# Side-chain recognition between a minibinder and a STAS domain

The binder covers a mostly helical surface on its target, a STAS domain-containing protein. Nonpolar side chains mingle there with small polar groups and a few charges, and neighbouring loops complete the site. All structures and outcomes described here come from computational prediction, not from experiment.

Target sequence: MQELERSDIEAGTGGIRLLEEPEASVVDMWGEIDVALRSEASAALANALERDVPVVIDTSKVTFMDSTGIAFLVQFYTIGSEEGLSVTLRNPPTVVTDVLEMLGVIDIFGTERHEVTTS

Starting binder, 85 residues: SPFAGFTPGEREAAKRELRRQFLEILRLTREQAAKEKNKAKAEEARDFADYMEDIFAGAHARLALDRMQYYINVLRFFYENVLLN

In silico complex, binder last:
């Protein structure tokens, strides 16, 4: 019942923000991730690039991620990597990893547990 | 990586082909969005197409071939599995 009244959730009841830590930029994501968060995703990426520290994308509190949300993740990885930043995915729930696997892009996010620290 | 071992010329040709594929799927996505009767879904598809075009263009010259393929995979998935179905 609340799910139906929360149709606005699909339009913008999730969030993306950058948390600045001394040694990392943490892209904190939660709730439903879709195109409504485009501005938040762009801002988080831009701010992370200015800090020149590793980027950690935390998806542990994400409850839904559509194709746009996956595109945010791919963009963070590709742009961050081109700028020489380490980009990792922290604690992805199965709702995220299943989609990444279906799309054939899980490999770029399967390195989280490897911790590429020396190169 | 299916692109390992490519010469510089082969890499540039592959980049052109991947860009063409991306633009074709983008065009199909926009065509289908224009036909979509559900207004919210049509708007979502248009917004997604615009976003994908923007992020692909912003990364285009510097992307490795594998990364270009990831963008194509995402857009194709949306078109085939979200928009058409």
């Amino acid at each position: 019942m609340q799910e139906l009244e929360r149709s606005d959730i699909e339009a913008g009841t999730g969030g993306i923000r950058l948390l600045e830590e001394p040694e990392a930029s943490v892209v904190d994501m939660w709730g439903e991730i879709d195109v409504a968060l485009r501005s938040e995703a762009s801002a988080a990426l831009a701010n992370a690039l200015e800090r020149d520290v590793p980027v950690v994308i935390d998806t542990s509190k994400v409850t839904f991620m559509d194709s746009t949300g996956i595109a945010f993740l791919v963009q963070f990885y590709t742009i961050g990597s081109e700028e020489g930043l380490s980009v990792t995915l922290r604690n992805p729930p199965t709702v995220v990893t299943d989609v990444l696997e279906m799309l054939g892009v899980i490999d770029i996010f399967g390195t989280e547990r490897h911790e590429v620290t020396t190169s | 990586s299916p692109f390992a071992g490519f010469t510089p010329g082969e890499r540039e040709a592959a980049k052109r082909e991947l860009r063409r594929q991306f633009l074709e799927i983008l065009r199909l996505t926009r065509e289908q969005a224009a036909k979509e009767k559900n207004k919210a879904k049509a708007e979502e598809a248009r917004d997604f197409a615009d976003y994908m075009e923007d992020i692909f263009a912003g990364a285009h010259a510097r992307l490795a071939l594998d990364r270009m393929q990831y963008y194509i995979n995402v857009l194709r998935f949306f078109y085939e599995n979200v928009l058409l179905n």

Each variant is made from, and compared with, the best design so far, called the reference. Edits always refer to binder residues.

## 1. Y51->W + L63->F

The computed result for Y51->W + L63->F is much weaker binding. In binder helix 2, Y51 lies against target R38, T68, A71 and F72 and hydrogen-bonds to Q75, while the binder's loop residue L63 grazes target T78 and E82. The variant cannot be placed reliably. Either larger ring might crowd the interface, but their effects are not separated.

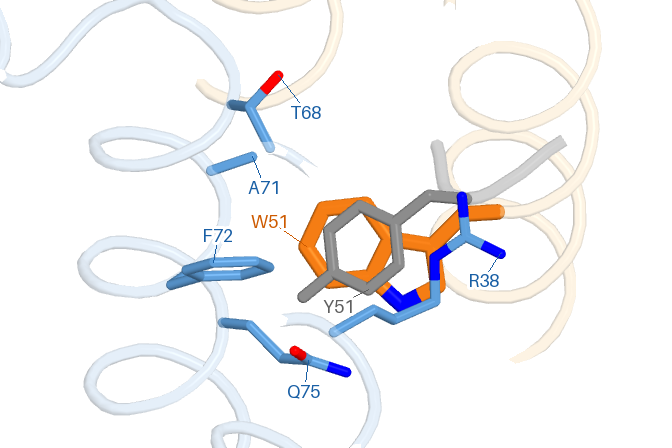
Y51->W beside target R38, T68, A71, F72 and Q75, with the old side chain gray, the new one orange and target residues blue. The close-ups each come from a single predicted structure, whose polar contacts are dashed; the description keeps to bonds found in a majority of the models.

## 2. Y51->I

Against the target, Y51->I makes for an essentially unchanged binder in the prediction. Isoleucine meets the same target residues, R38, T68, A71 and F72, but gives up the hydrogen bond to Q75. Packing appears to matter more here than the hydroxyl, although shifts elsewhere may compensate, including a new bond from binder E44 to target S67. The starting design remains the reference.

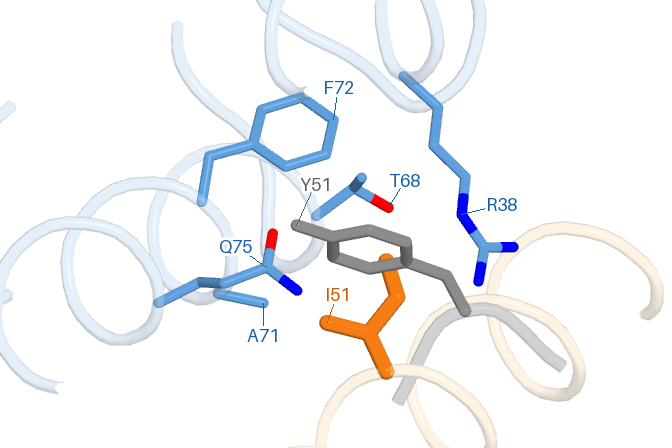
Y51->I among target R38, T68, A71, F72 and Q75.

## 3. Y70->L

Y70->L is predicted to make the binder tighter than the reference. The tyrosine, in helix 3, rests on target V105 and I108, whereas leucine contacts target V74, Y77 and V105. A compact aliphatic group may fit better between these largely nonpolar side chains. The edit is carried forward.

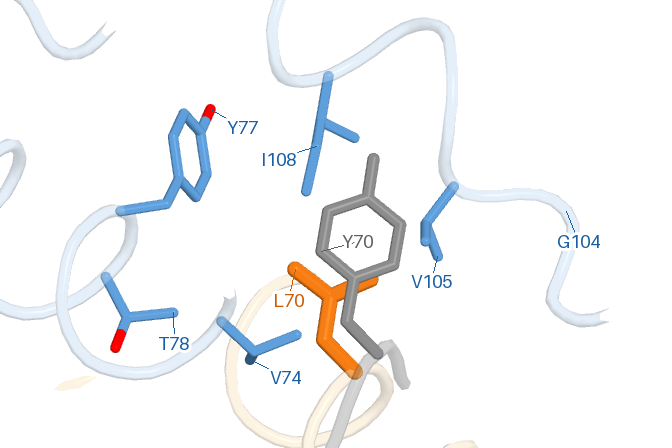
Y70->L with target V74, Y77, V105 and I108.

## 4. I55->K

Following I55->K, the modelled complex shows severely impaired binding. Binder I55, in helix 2, sits against target Q75, and with lysine no dependable binding arrangement emerges. A plausible cause is the cost of drawing a charged group out of water with no counter-charge to receive it. Isoleucine stays.

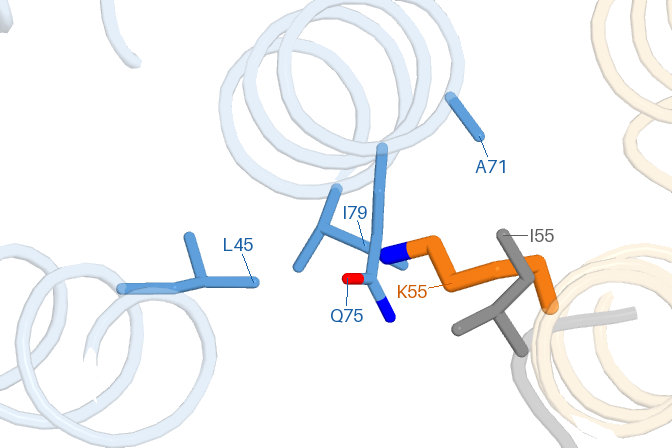
I55->K laid onto the reference pose, near target L45, A71, Q75 and I79.

## 5. D47->P + F48->I

Far weaker binding is computed for D47->P + F48->I. In the reference, binder D47 touches target V35 and binder F48 covers target S67 and T68. The variant's position on the target is uncertain. Proline lacks the backbone NH that a helix needs and may distort helix 2, though the isoleucine could also contribute.

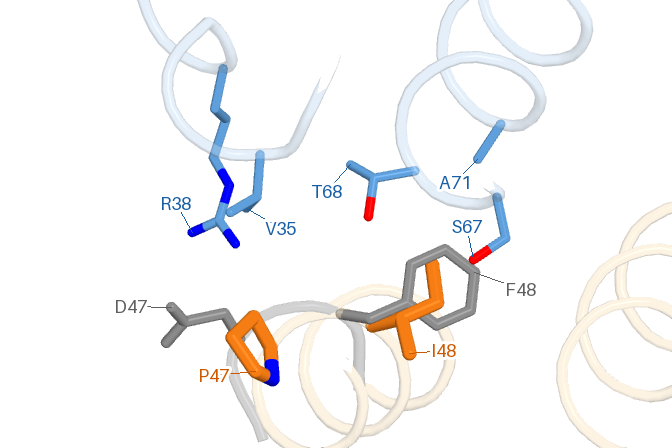
D47->P + F48->I near target V35, R38, S67, T68 and A71.

## 6. F48->L + R67->S

F48->L + R67->S makes for a much better binder by prediction. Leucine keeps the contact with target S67 but leaves T68. Serine, in helix 3, still meets target T78 and replaces arginine's salt bridge to target E82 with a hydrogen bond.

Elsewhere, binder L70 loses target V105, while binder E44 gains packing against target D66 and hydrogen bonds to the backbone and side chain of target S67. The smaller residues may let the helices seat more favorably, but neither edit can be credited alone. Both enter the reference.

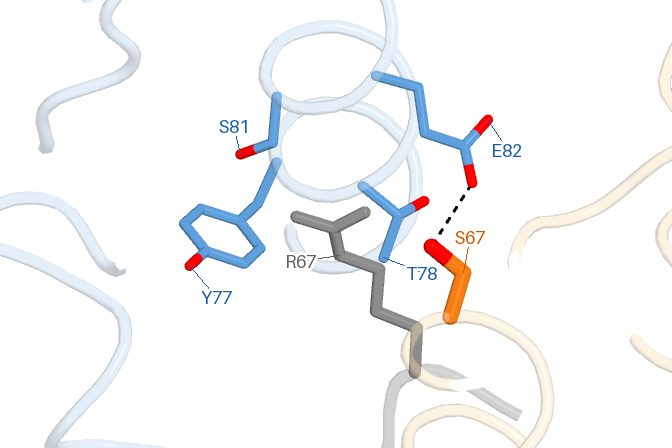
R67->S beside target Y77, T78, S81 and E82.

## 7. E43->Y + Y71->V

Relative to the reference, E43->Y + Y71->V is expected to give a far looser binder. Binder position 43 has no lasting target contact with either side chain. Binder Y71, however, spans target V74, Q75 and T78 and hydrogen-bonds to the last, whereas valine scarcely reaches target V74. Losing the ring and its hydroxyl is the likelier cause, though it is not isolated.

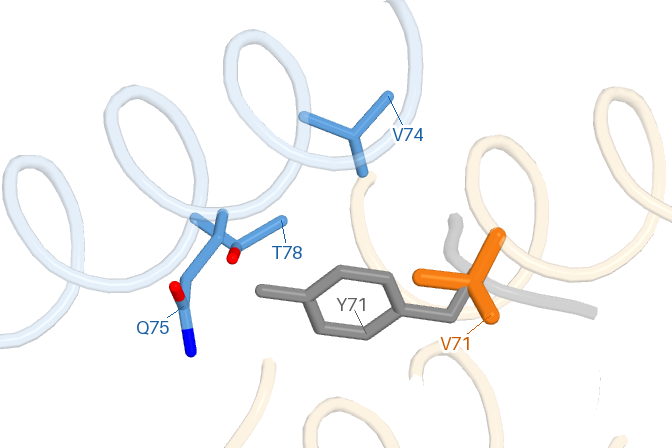
Y71->V facing target V74, Q75 and T78.

## 8. H60->F

After H60->F, the complex shows about the same predicted binding. Neither side chain at this loop position steadily engages the target. Binder L70 regains target V105, while binder A64 and S67 lose their hydrogen bonds to target E82. These changes may be minor or may offset one another, and the edit is not kept.

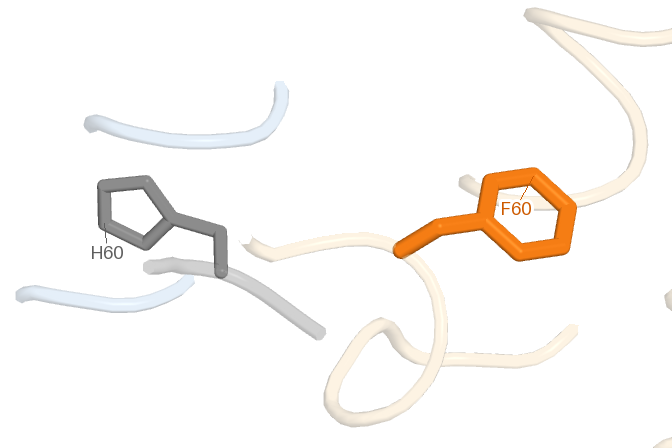
H60->F, with the old binder laid onto the new pose and no target residue close enough to draw.

## 9. E43->Y + F78->L

For E43->Y + F78->L, computed binding is much weaker. Binder position 43 again makes no steady contact. Binder F78 bridges target S67 and L103, but leucine reaches only the serine. Nearby, binder F77 and V82 part from target G104 and M102, respectively. The large ring may hold this end of helix 3 in place, although a cost from E43->Y cannot be excluded.

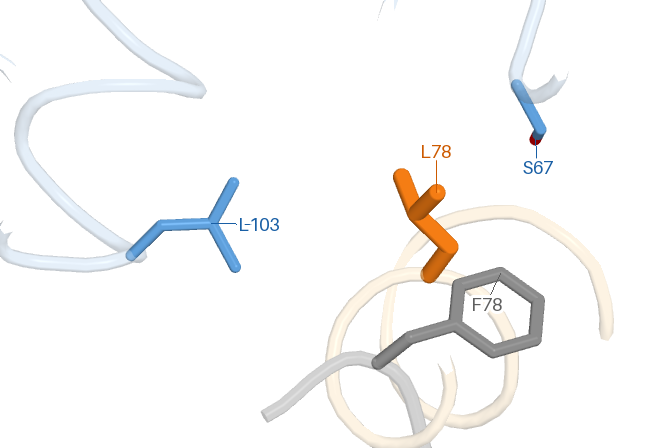
F78->L with target S67 and L103.

## 10. E44->H

E44->H makes for a far worse binder in the model. Despite the like charge on target D66, the glutamate fits against it and hydrogen-bonds to both the backbone and side chain of target S67. Histidine only brushes target D66, and helix 3 also loses contacts with target M102, L103 and G104. The carboxylate's hydrogen bonds apparently outweigh the repulsion.

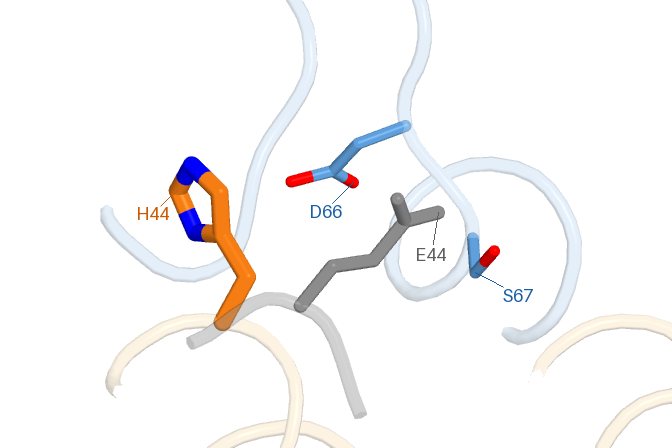
E44->H next to target D66 and S67.

## 11. S1->T

S1->T is predicted to leave the binder neither tighter nor looser. Neither residue holds a contact with the target, so an extra methyl group at the chain's beginning presumably has little to act on. The reference stands.

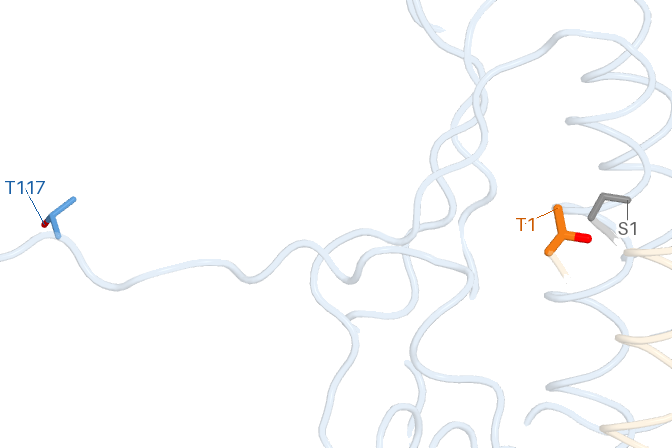
S1->T with target T117.

## 12. F77->N

Following F77->N, the modelled complex shows improved binding. The phenylalanine lies across target M102, L103 and G104. Asparagine still touches L103 and adds a hydrogen bond to its backbone, while binder N81 gains one to the backbone of target M102. Where a helix gives way to a loop, backbone groups often lack partners, which may explain why a small amide suits this seemingly nonpolar patch. The edit joins the reference.

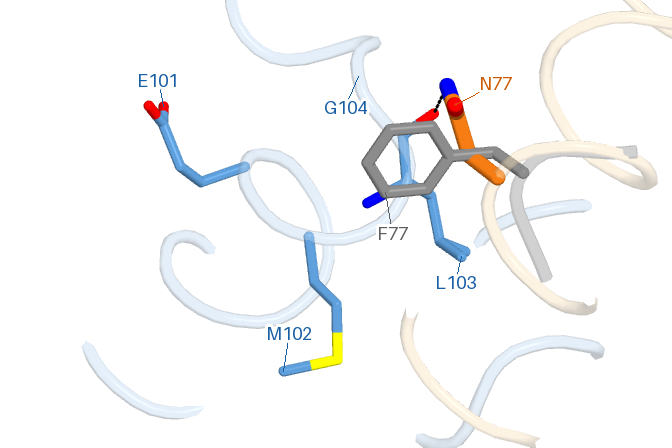
F77->N beside target E101, M102, L103 and G104.

## 13. S67->T + V82->F

Computed binding for S67->T + V82->F is essentially unaltered. Threonine retains the contact with target T78, but the hydrogen bonds from binder positions 64 and 67 to target E82 disappear. Phenylalanine meets target M102, as valine does. Those bonds may be dispensable, or offset by new packing such as binder N81 on target M102. Neither edit is retained.

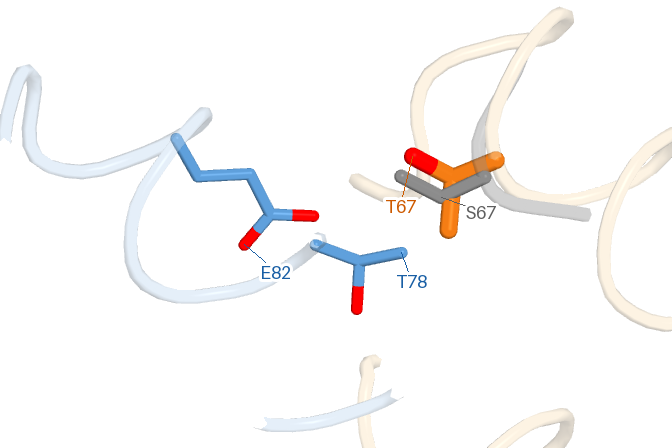
S67->T near target T78 and E82.

## 14. E43->K

In the prediction, E43->K makes for a binder much like the reference. Glutamate has no steady partner, and lysine merely skims target V35. This position seems too peripheral for a charge reversal to matter, and glutamate stays.

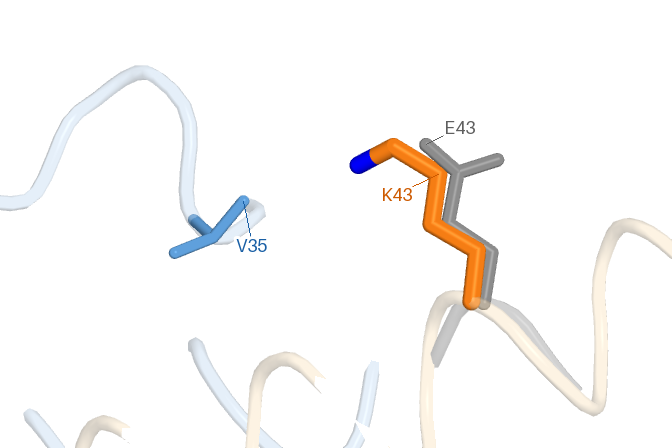
E43->K near target V35.

## 15. V74->L

V74->L is expected to bind about as tightly as the reference. The binder's valine only lightly touches target V74, L103 and V105, while leucine packs against these and target A71. The contacts do not explain why fuller packing brings no gain. Valine is kept.

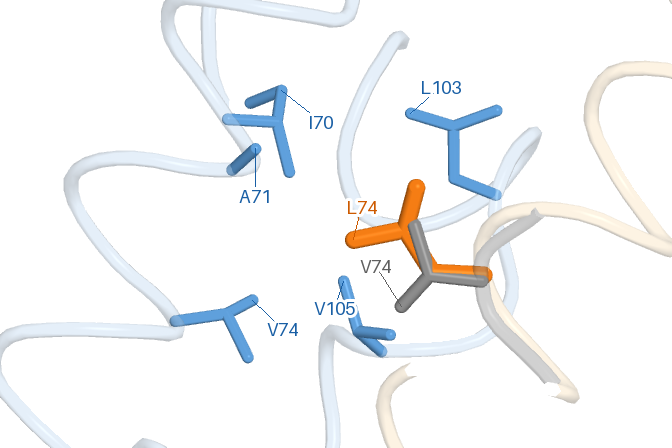
V74->L among target I70, A71, V74, L103 and V105.

## 16. Y51->F

With Y51->F, the complex shows little change in predicted binding. The ring stays against target R38, A71 and F72, without the hydrogen bond to Q75. Together with variant 2, this suggests that the position needs nonpolar bulk more than a hydroxyl. The reference keeps tyrosine.

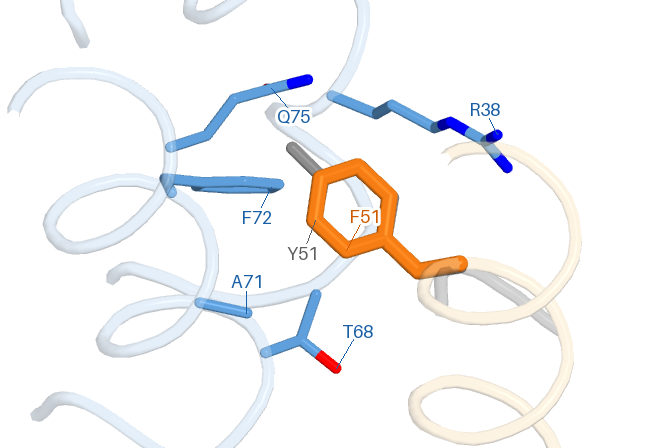
Y51->F with target R38, T68, A71, F72 and Q75.

## 17. V74->Y + F78->L

Weaker binding is computed for V74->Y + F78->L. Replacing valine's light contacts, tyrosine packs against target I70, A71, L103 and V105 and hydrogen-bonds to the backbone of S67. Leucine, however, keeps only target L103, and binder N81 loses its bond to target M102. As in variant 9, binder position 78 no longer bridges its partners, which may contribute, as may crowding by the tyrosine.

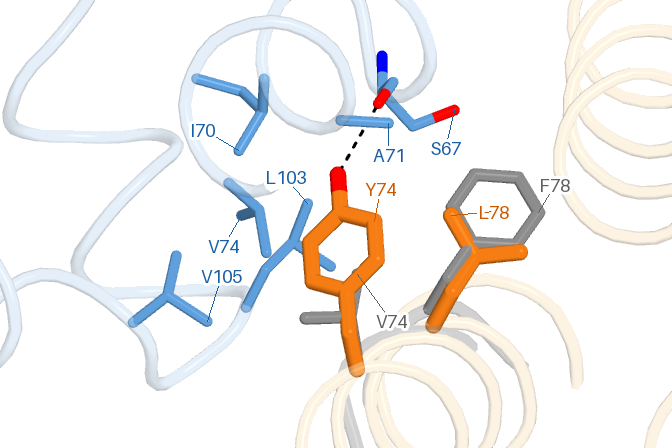
V74->Y + F78->L among target S67, I70, A71, V74, L103 and V105.

## 18. D47->M

Against the target, D47->M makes for a comparable binder in the model. Both side chains rest on target V35, and binder L48 picks up target T68. A more hydrophobic partner for the target's valine seems to offer little, and the edit is not adopted.

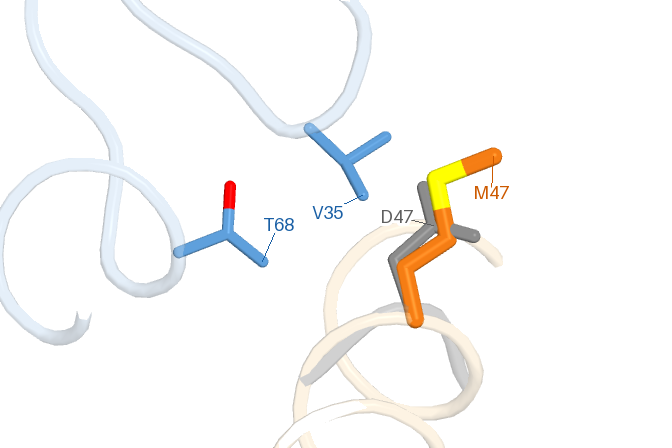
D47->M beside target V35 and T68.

## What the target wants from a binder

The best design is variant 12, which carries F48->L + R67->S + Y70->L + F77->N. It is predicted to bind far better than the start, with a confidently modelled interface.

Final sequence: SPFAGFTPGEREAAKRELRRQFLEILRLTREQAAKEKNKAKAEEARDLADYMEDIFAGAHARLALDSMQLYINVLRNFYENVLLN

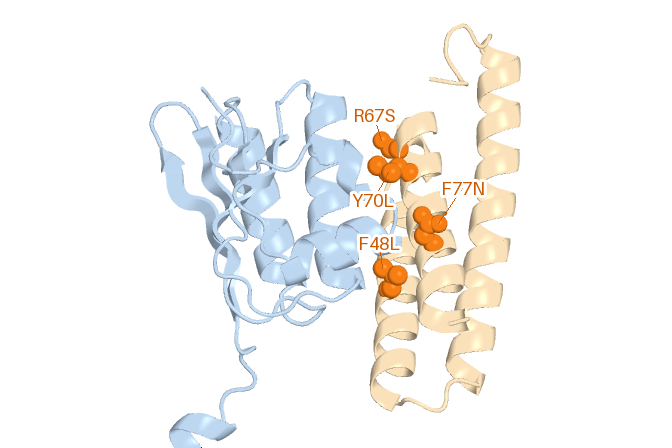
The whole final complex, with the target pale blue, the binder pale orange and side chains that differ from the start as orange spheres.

On binder helix 2, the predictions favor glutamate at 44 to hydrogen-bond with target S67, and nonpolar isoleucine at 55 against target Q75. Binder position 51 accepts tyrosine, phenylalanine or isoleucine. Binder D54 forms a salt bridge with target R38, but its importance is untested.

On binder helix 3, they favor leucine at 70 for nonpolar packing and asparagine at 77 to meet the target backbone. Large aromatics at binder 71 and 78 appear important, though that evidence comes from paired edits. Likewise, binder L48 and S67 are favored only as a pair.

The predictions argue against lysine at binder 55 and histidine at 44, and, less directly, against proline within helix 2 or shrinking the rings at 71 and 78. Extra contact alone does not reliably improve modelled binding, which seems to depend more on side chains of suitable size and well-placed hydrogen bonds.